# Minibinder design against creatinase

Creatinase target sequence: MTARQLQVGDILSLNTFPMISGYYTALERTMFVREVDEASLKVWEANVATHEYGMSLLKPGVSCAEVTQKINAFLEERNLLQYRTFGYGHSFGVLSHYYGREAGLELREDIDTVLEPGHVVSMEPMLTIPEGQPGAGGYREHDILVIGEDGAEDITGYPYGPSFNVVG

Starting binder sequence: LRVRIYDYDDGRVYEYESENNGDYVRILRDYFGSNPLYEPILAPFVPFFIPAAERLEIEIYDNRQRDDDDYDYGGFRRLRRIIFEFDN

Modelled complex:
Amino acid sequence: MTARQLQVGDILSLNTFPMISGYYTALERTMFVREVDEASLKVWEANVATHEYGMSLLKPGVSCAEVTQKINAFLEERNLLQYRTFGYGHSFGVLSHYYGREAGLELREDIDTVLEPGHVVSMEPMLTIPEGQPGAGGYREHDILVIGEDGAEDITGYPYGPSFNVVG
Amino acid sequence: LRVRIYDYDDGRVYEYESENNGDYVRILRDYFGSNPLYEPILAPFVPFFIPAAERLEIEIYDNRQRDDDDYDYGGFRRLRRIIFEFDN
Repeated sequence: MTARQLQVGDILSLNTFPMISGYYTALERTMFVREVDEASLKVWEANVATHEYGMSLLKPGVSCAEVTQKINAFLEERNLLQYRTFGYGHSFGVLSHYYGREAGLELREDIDTVLEPGHVVSMEPMLTIPEGQPGAGGYREHDILVIGEDGAEDITGYPYGPSFNVVG
Repeated sequence: LRVRIYDYDDGRVYEYESENNGDYVRILRDYFGSNPLYEPILAPFVPFFIPAAERLEIEIYDNRQRDDDDYDYGGFRRLRRIIFEFDN
């Protein structure tokens, strides 16, 4: 039996790949089983705030590096940048994120690509708290946005965060 | 509505048929039987995609348990991999 029994207080990632009209999309949600301890809740809320801030930065005319630098500053102000894991997002191609990275659209400090209307990009900051610290674990919300004329539309639609995803 | 579930952890395929969209709680409860906490996690999630998706792959990770062999998801342990197919 490879399946583990879930336990109250577990942190889960639902990392999902819906296929819609022949195209794969992606969505990830952090969830807690029934309860969340205070330390984990604080980290989760901080990651949600980072996620929402990052999404608010997506509009035409800003570069990937600019978005990245602003999210880094947001985390630095909160003494959380050291817990950042991975980049903040990337574009999507027909076969997942792979083709988007080949097009040079990735939310990283060294990518000068400027966002334009019609670009499809993910927002997915992840915080990882080391084992042995309060709130240890991984926290990530992954949404997909379409850049419009003066902002971006979140096309994912499934709710995130502790108001919705303490389940069980 | 017909739902086919490919369970990669036990290698089986499960088939369910429903005349009523409210049956998803029952289907998930029947499928997860001996591990009942998975049902309330997935019951609001899986039906969210039924109007639009032909297929939904779900990987569930334990985000406290590291797995040294899987750095693609921050090295956390995969608990389940399941594919739902919907007959729209």

All structures and binding changes described here were computed predictions, not laboratory measurements.

## Helix 2 and strand 4

The first mutant combined F to Y at position 45 with P to A at position 47, both in the binder's helix 2. F45 had rested against the target's L14, T16, L27 and Y158, while P47 had no stable contact. The calculation favored the pair, which became the current lead. Y45 exchanged target L27 for M31 and hydrogen-bonded to T16, and A47 stayed clear of the target. Tyrosine may suit a greasy patch containing a threonine hydroxyl, but neither replacement was tested alone.

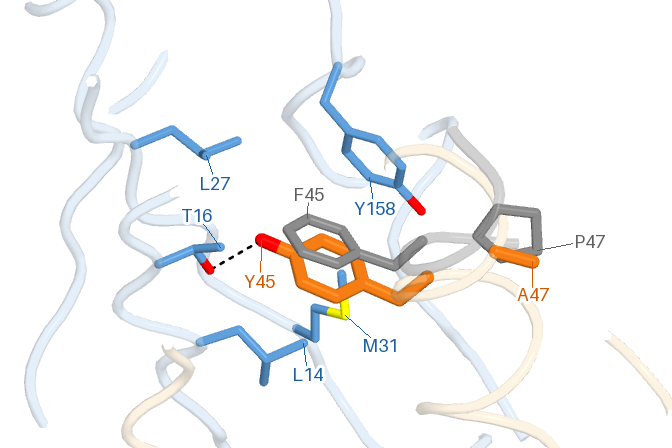
F to Y at position 45 and P to A at position 47, with old side chains gray, new ones orange, and target L14, T16, L27, M31 and Y158 blue. In every panel, a dashed line is a polar contact in that particular model; the text follows the consensus of the predictions, so the two can differ.

R to V at position 81 changed a strand 4 residue with no lasting target contact. It was predicted to stabilize the complex and joined the current lead. V81 made no lasting contact either, although binder D9 now reached target A3 and the R4 backbone. The effect was probably indirect, perhaps reflecting valine's preference for strands.

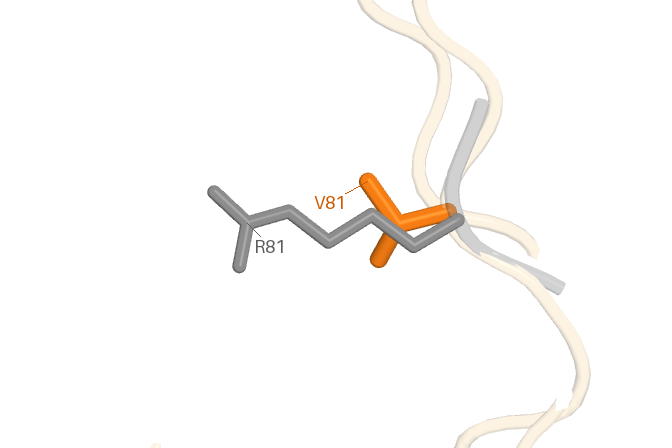
R to V at position 81, with no target residue near enough to draw.

N to D at position 35 came with Y to V at position 45. The binder's loop residue N35 had touched target Q5 and hydrogen-bonded to the R4 and L6 backbone, while Y45 had covered the patch around T16. This mutant was disfavored by the calculation. D35 lost the bond to R4, and V45 reached only Y158. Either loss could have mattered.

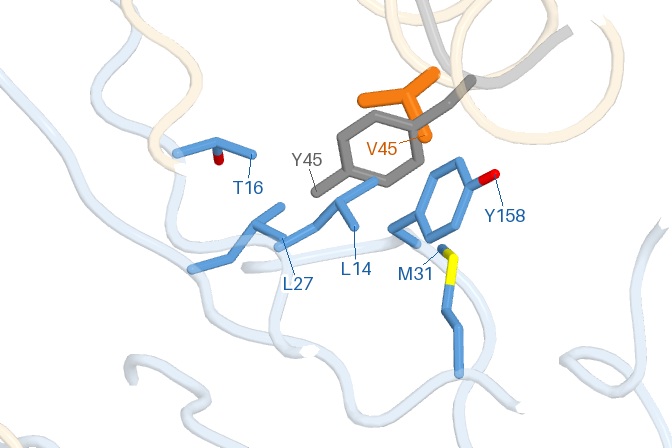
Y to V at position 45, beside target L14, T16, L27, M31 and Y158.

## Strand 3 and the loops

A to W at position 53 enlarged a loop residue that had only grazed target P18, M19 and I20. Predicted stability was essentially unchanged, so the current lead stood. W53 lay against those residues and T25, but the extra contact brought no evident benefit.

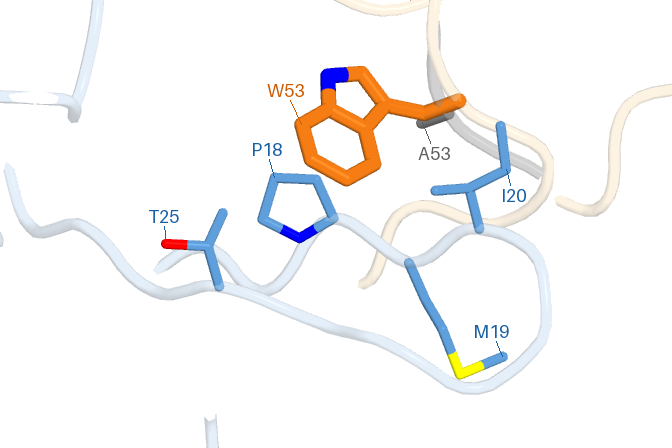
A to W at position 53, near target P18, M19, I20 and T25.

N to S at position 35 altered the residue bonded to the target's R4 and L6 backbone. The calculation showed no clear preference, and the lead kept asparagine. S35 hydrogen-bonded to target Q5 instead, suggesting that the original bonds were replaceable.

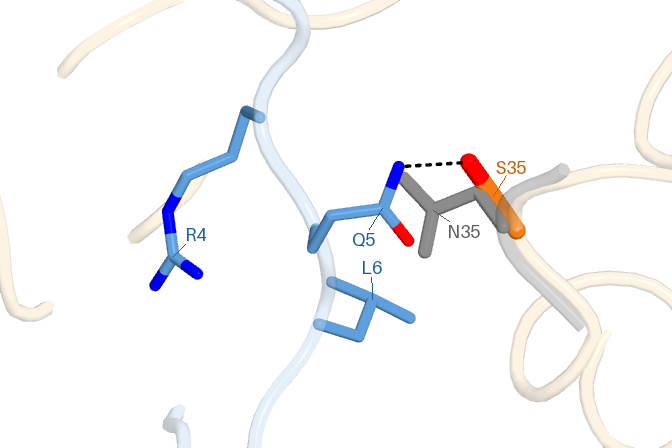
N to S at position 35, beside target R4, Q5 and L6.

E to D at position 57 shortened a strand 3 residue that touched target F17 and paired with its backbone. The replacement was computed to be neutral and was not kept. D57 preserved both interactions, so side-chain length apparently mattered little.

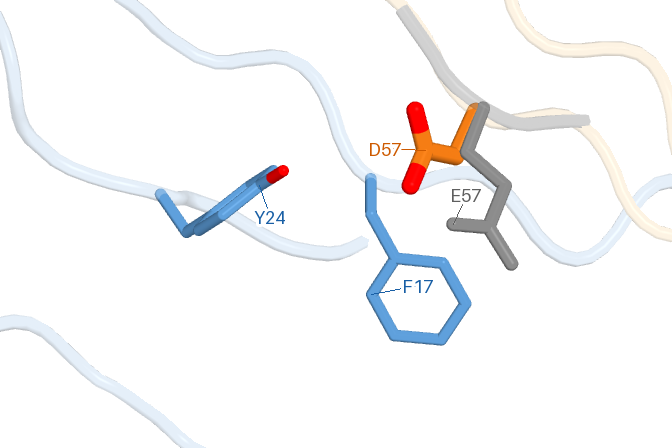
E to D at position 57, with target F17 and Y24.

Y to R at position 61 removed a ring that lay against target S13, where the backbones also paired. The complex was predicted to be destabilized, and the lead retained tyrosine. R61 held the backbone pairing but lost the packing. A flexible, charged chain probably covered this strand less well than a flat ring.

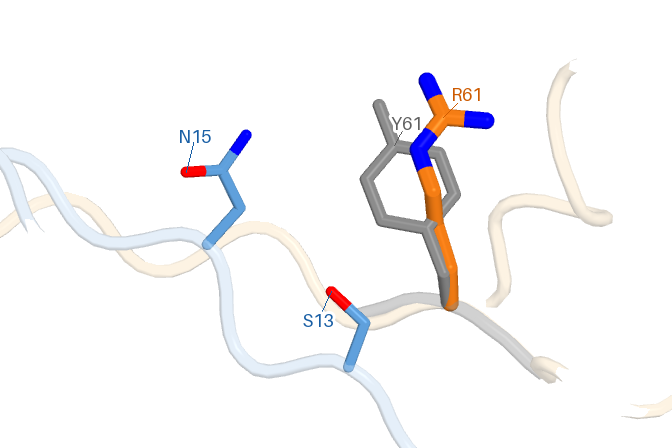
Y to R at position 61, beside target S13 and N15.

The next mutant carried Q to E at position 65 and V to R at position 81. Binder Q65 had brushed target R4, and V81 had no stable contact. The calculation disfavored the combination. E65 formed no salt bridge with R4, and binder D9 lost its hold on target A3 and R4. Undoing the earlier valine replacement was a likely cause, though E65 may have contributed.

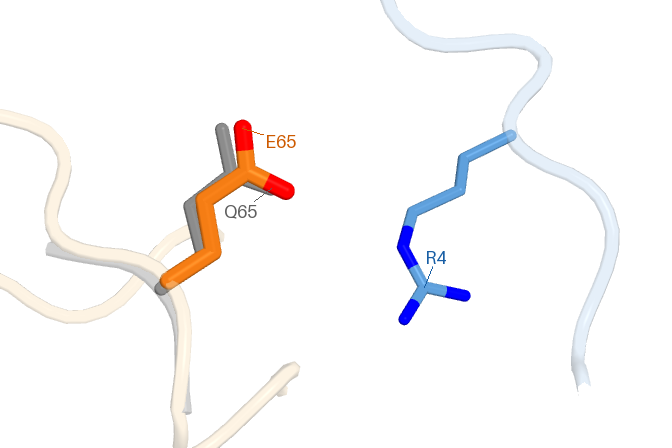
Q to E at position 65, near target R4.

## The face of helix 2

Y to V at position 45 was then made alone, removing the ring that contacted target L14, T16, M31 and Y158. It was predicted to destabilize the complex. V45 touched only Y158 and could not hydrogen-bond to T16. Valine seemed too short to span the patch, which could explain the earlier double mutant's result without any cost from binder D35.

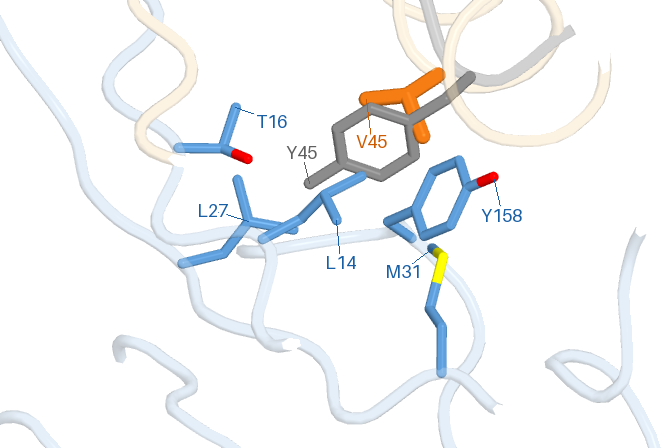
Y to V at position 45, facing target L14, T16, L27, M31 and Y158.

Y to N at position 45 put a small amide in place of the same ring. The calculation strongly disfavored it. The mutant could not be placed reliably on the target, so its contacts were unknown. Asparagine can hydrogen-bond, but presumably lacked the reach and nonpolar surface this site needed.

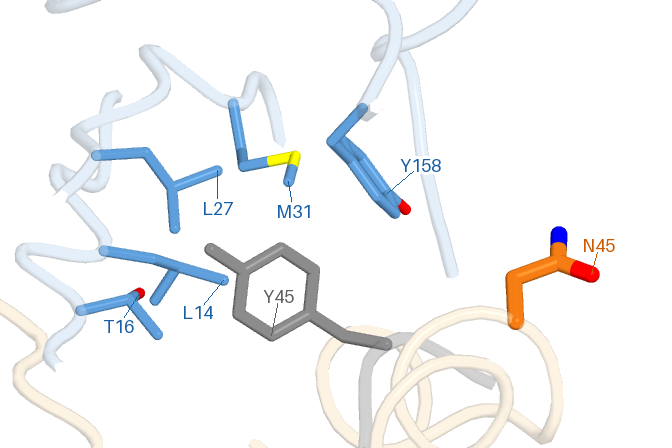
Y to N at position 45, overlaid on the current lead's pose with target L14, T16, L27, M31 and Y158.

## Loop contacts

D to E at position 9 lengthened a residue that touched target A3 and hydrogen-bonded to the R4 backbone. It was neither favored nor disfavored, leaving the current lead in place. E9 made the same contacts, so either acid appeared to fit.

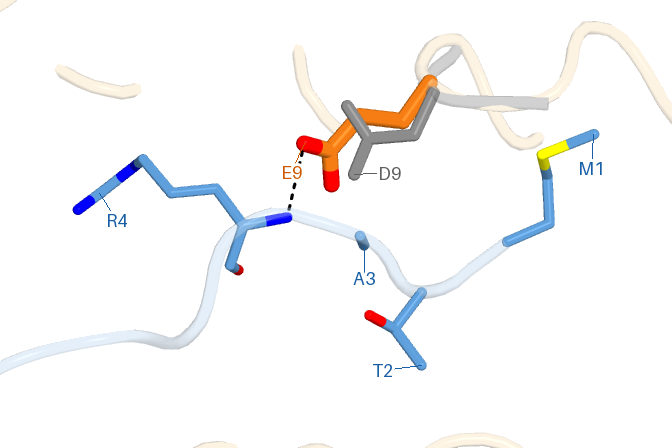
D to E at position 9, beside target M1, T2, A3 and R4.

G to I at position 74 added bulk where the binder had just skimmed target F86. Predicted stability hardly moved, and glycine stayed. I74 only grazed target N15, F86, M126 and R140, while binder Y73 lost its packing against target E28 and R140. The isoleucine apparently found no snug pocket.

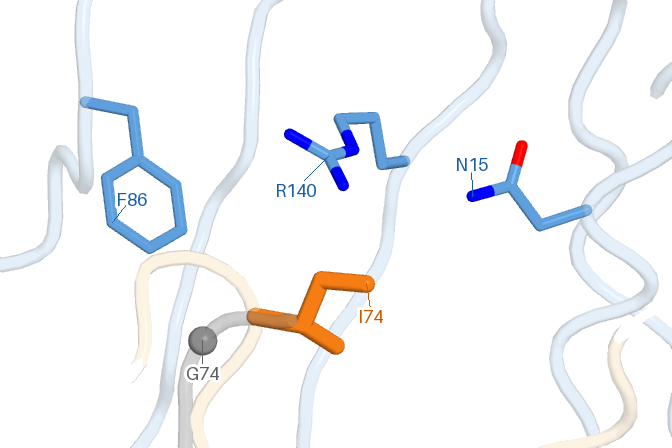
G to I at position 74, near target N15, F86 and R140.

R to K at position 64 changed a well-connected residue. Binder R64 had touched target I11, formed a salt bridge with D37, and hydrogen-bonded to S40 and the G9 and A136 backbone. The calculation treated the mutant as roughly equivalent, and it was not adopted. K64 made only glancing contact with target I11, A136 and G137. The contacts did not explain why losing that network cost so little.

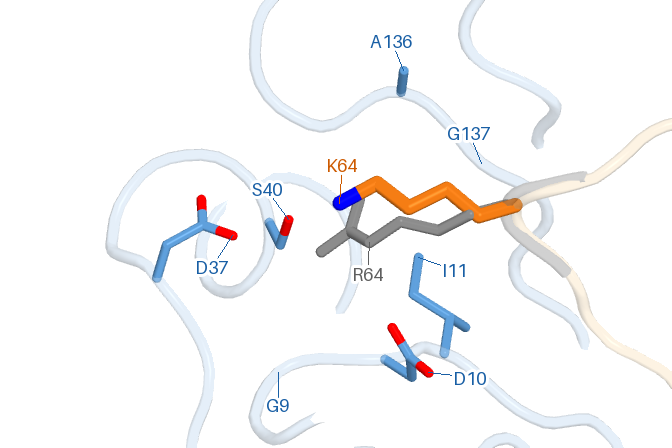
R to K at position 64, among target G9, I11, D37, S40, A136 and G137.

## Strand 3 and neighboring elements

R to V at position 55 changed a residue paired with the backbone of target M19. No real shift in stability was predicted, so the lead kept arginine. V55 maintained the pairing and added packing against M19, suggesting that the backbone did the main work.

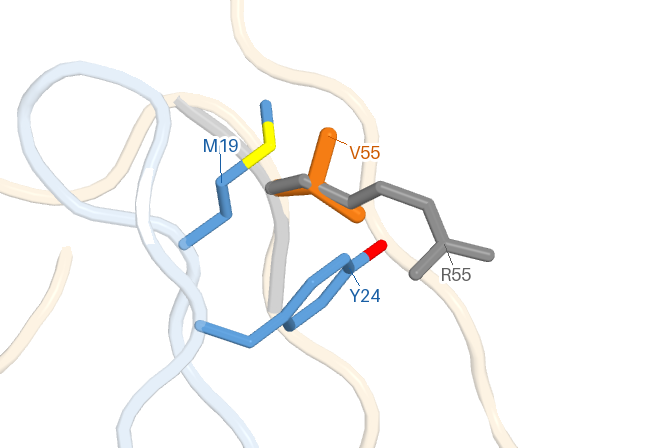
R to V at position 55, with target M19 and Y24.

E to V at position 54 was combined with L to E at position 79. Binder E54 had paired with the target's M19 backbone and touched S21, while L79 had leaned on target R4. The pair was neutral in the calculation and was set aside. V54 kept the pairing and packed against M19, whereas E79 made no stable contact despite its charge complementing R4. Offsetting effects could not be excluded.

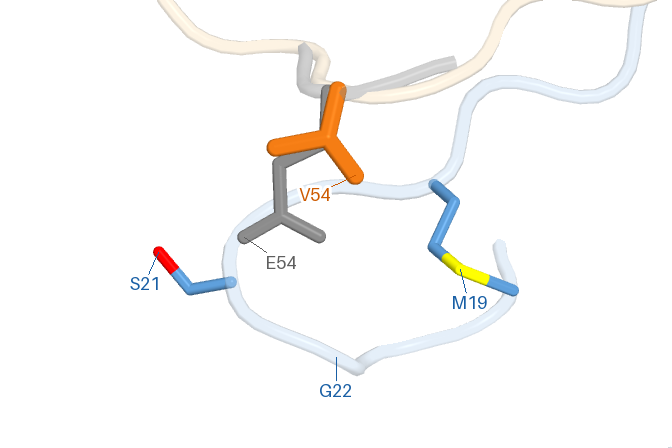
E to V at position 54, near target M19, S21 and G22.

Y to R at position 45 accompanied L to F at position 56. Binder Y45 had spanned the patch from target L14 to Y158, and L56 had contacted target T16 and P18. A large destabilization of the complex was predicted. R45 still touched L14 and Y158 but lost T16 and M31, while F56 kept the leucine's partners. A charge on this largely nonpolar patch was the likelier cause, though crowding by F56 remained possible.

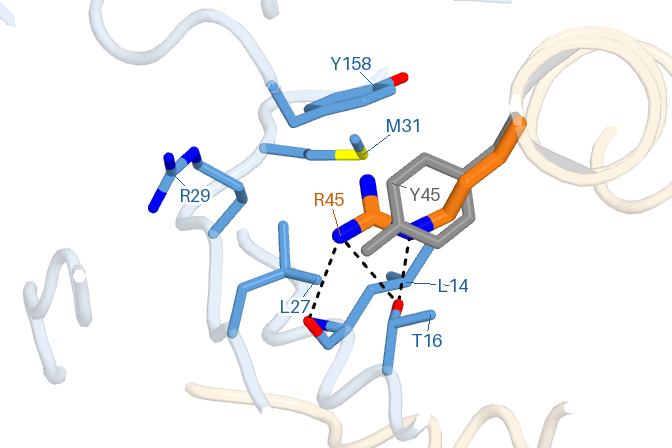
Y to R at position 45, with target L14, T16, L27, R29, M31 and Y158.

P to V at position 40 was paired with R to Q at position 55. Binder P40 had touched target G168, and R55 had paired with the M19 backbone. The calculation found little difference, and neither replacement was carried forward. Both interactions survived and Q55 added packing against M19, again suggesting tolerance at position 55.

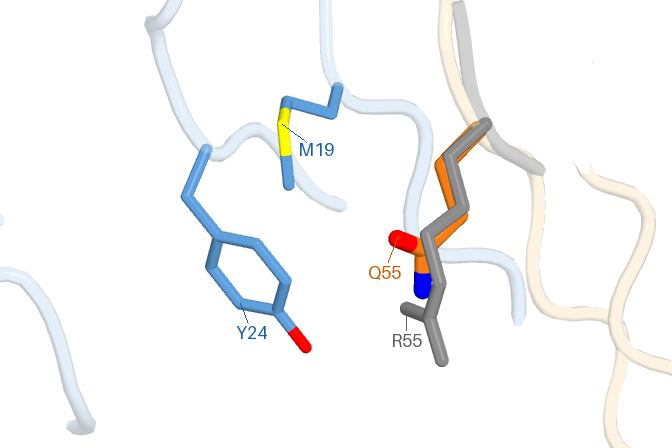
R to Q at position 55, beside target M19 and Y24.

## The interface as a whole

The best design carried F to Y at position 45, P to A at position 47 and R to V at position 81. It was strongly favored over the start, and its interface was modelled with confidence.

Final binder sequence: LRVRIYDYDDGRVYEYESENNGDYVRILRDYFGSNPLYEPILAPYVAFFIPAAERLEIEIYDNRQRDDDDYDYGGFRRLRVIIFEFDN

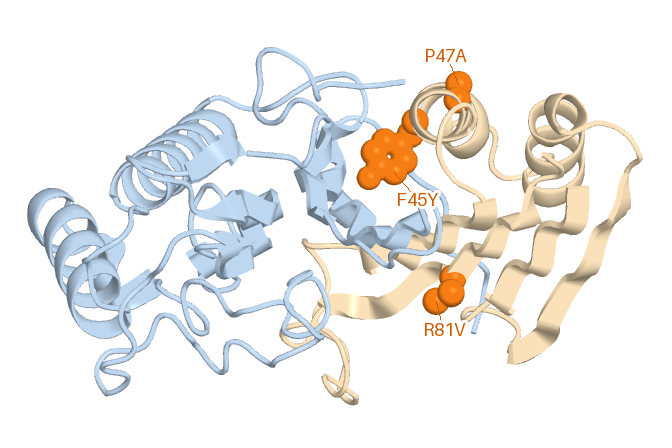
The final complex, with the target pale blue, the binder pale orange and side chains differing from the start as orange spheres.

The predictions favored a binder that paired strand 3 and the following loop with the target's backbone from I11 to M19, and laid helix 2 across the adjoining nonpolar surface. Binder position 45 appeared to need an aromatic ring, with tyrosine covering target L14, M31 and Y158 and hydrogen-bonding to T16. Binder I41, F48, F49 and F76 supplied further hydrophobic packing, though they were never varied. Tyrosine was preferred to arginine at position 61, as was valine at position 81, away from the target.

Binder positions 9, 35, 53, 55, 57, 64 and 74 tolerated the single replacements tried, with no predicted gain from added bulk. The calculation argued most clearly against short or polar nonaromatic side chains at position 45, and probably against a charge there.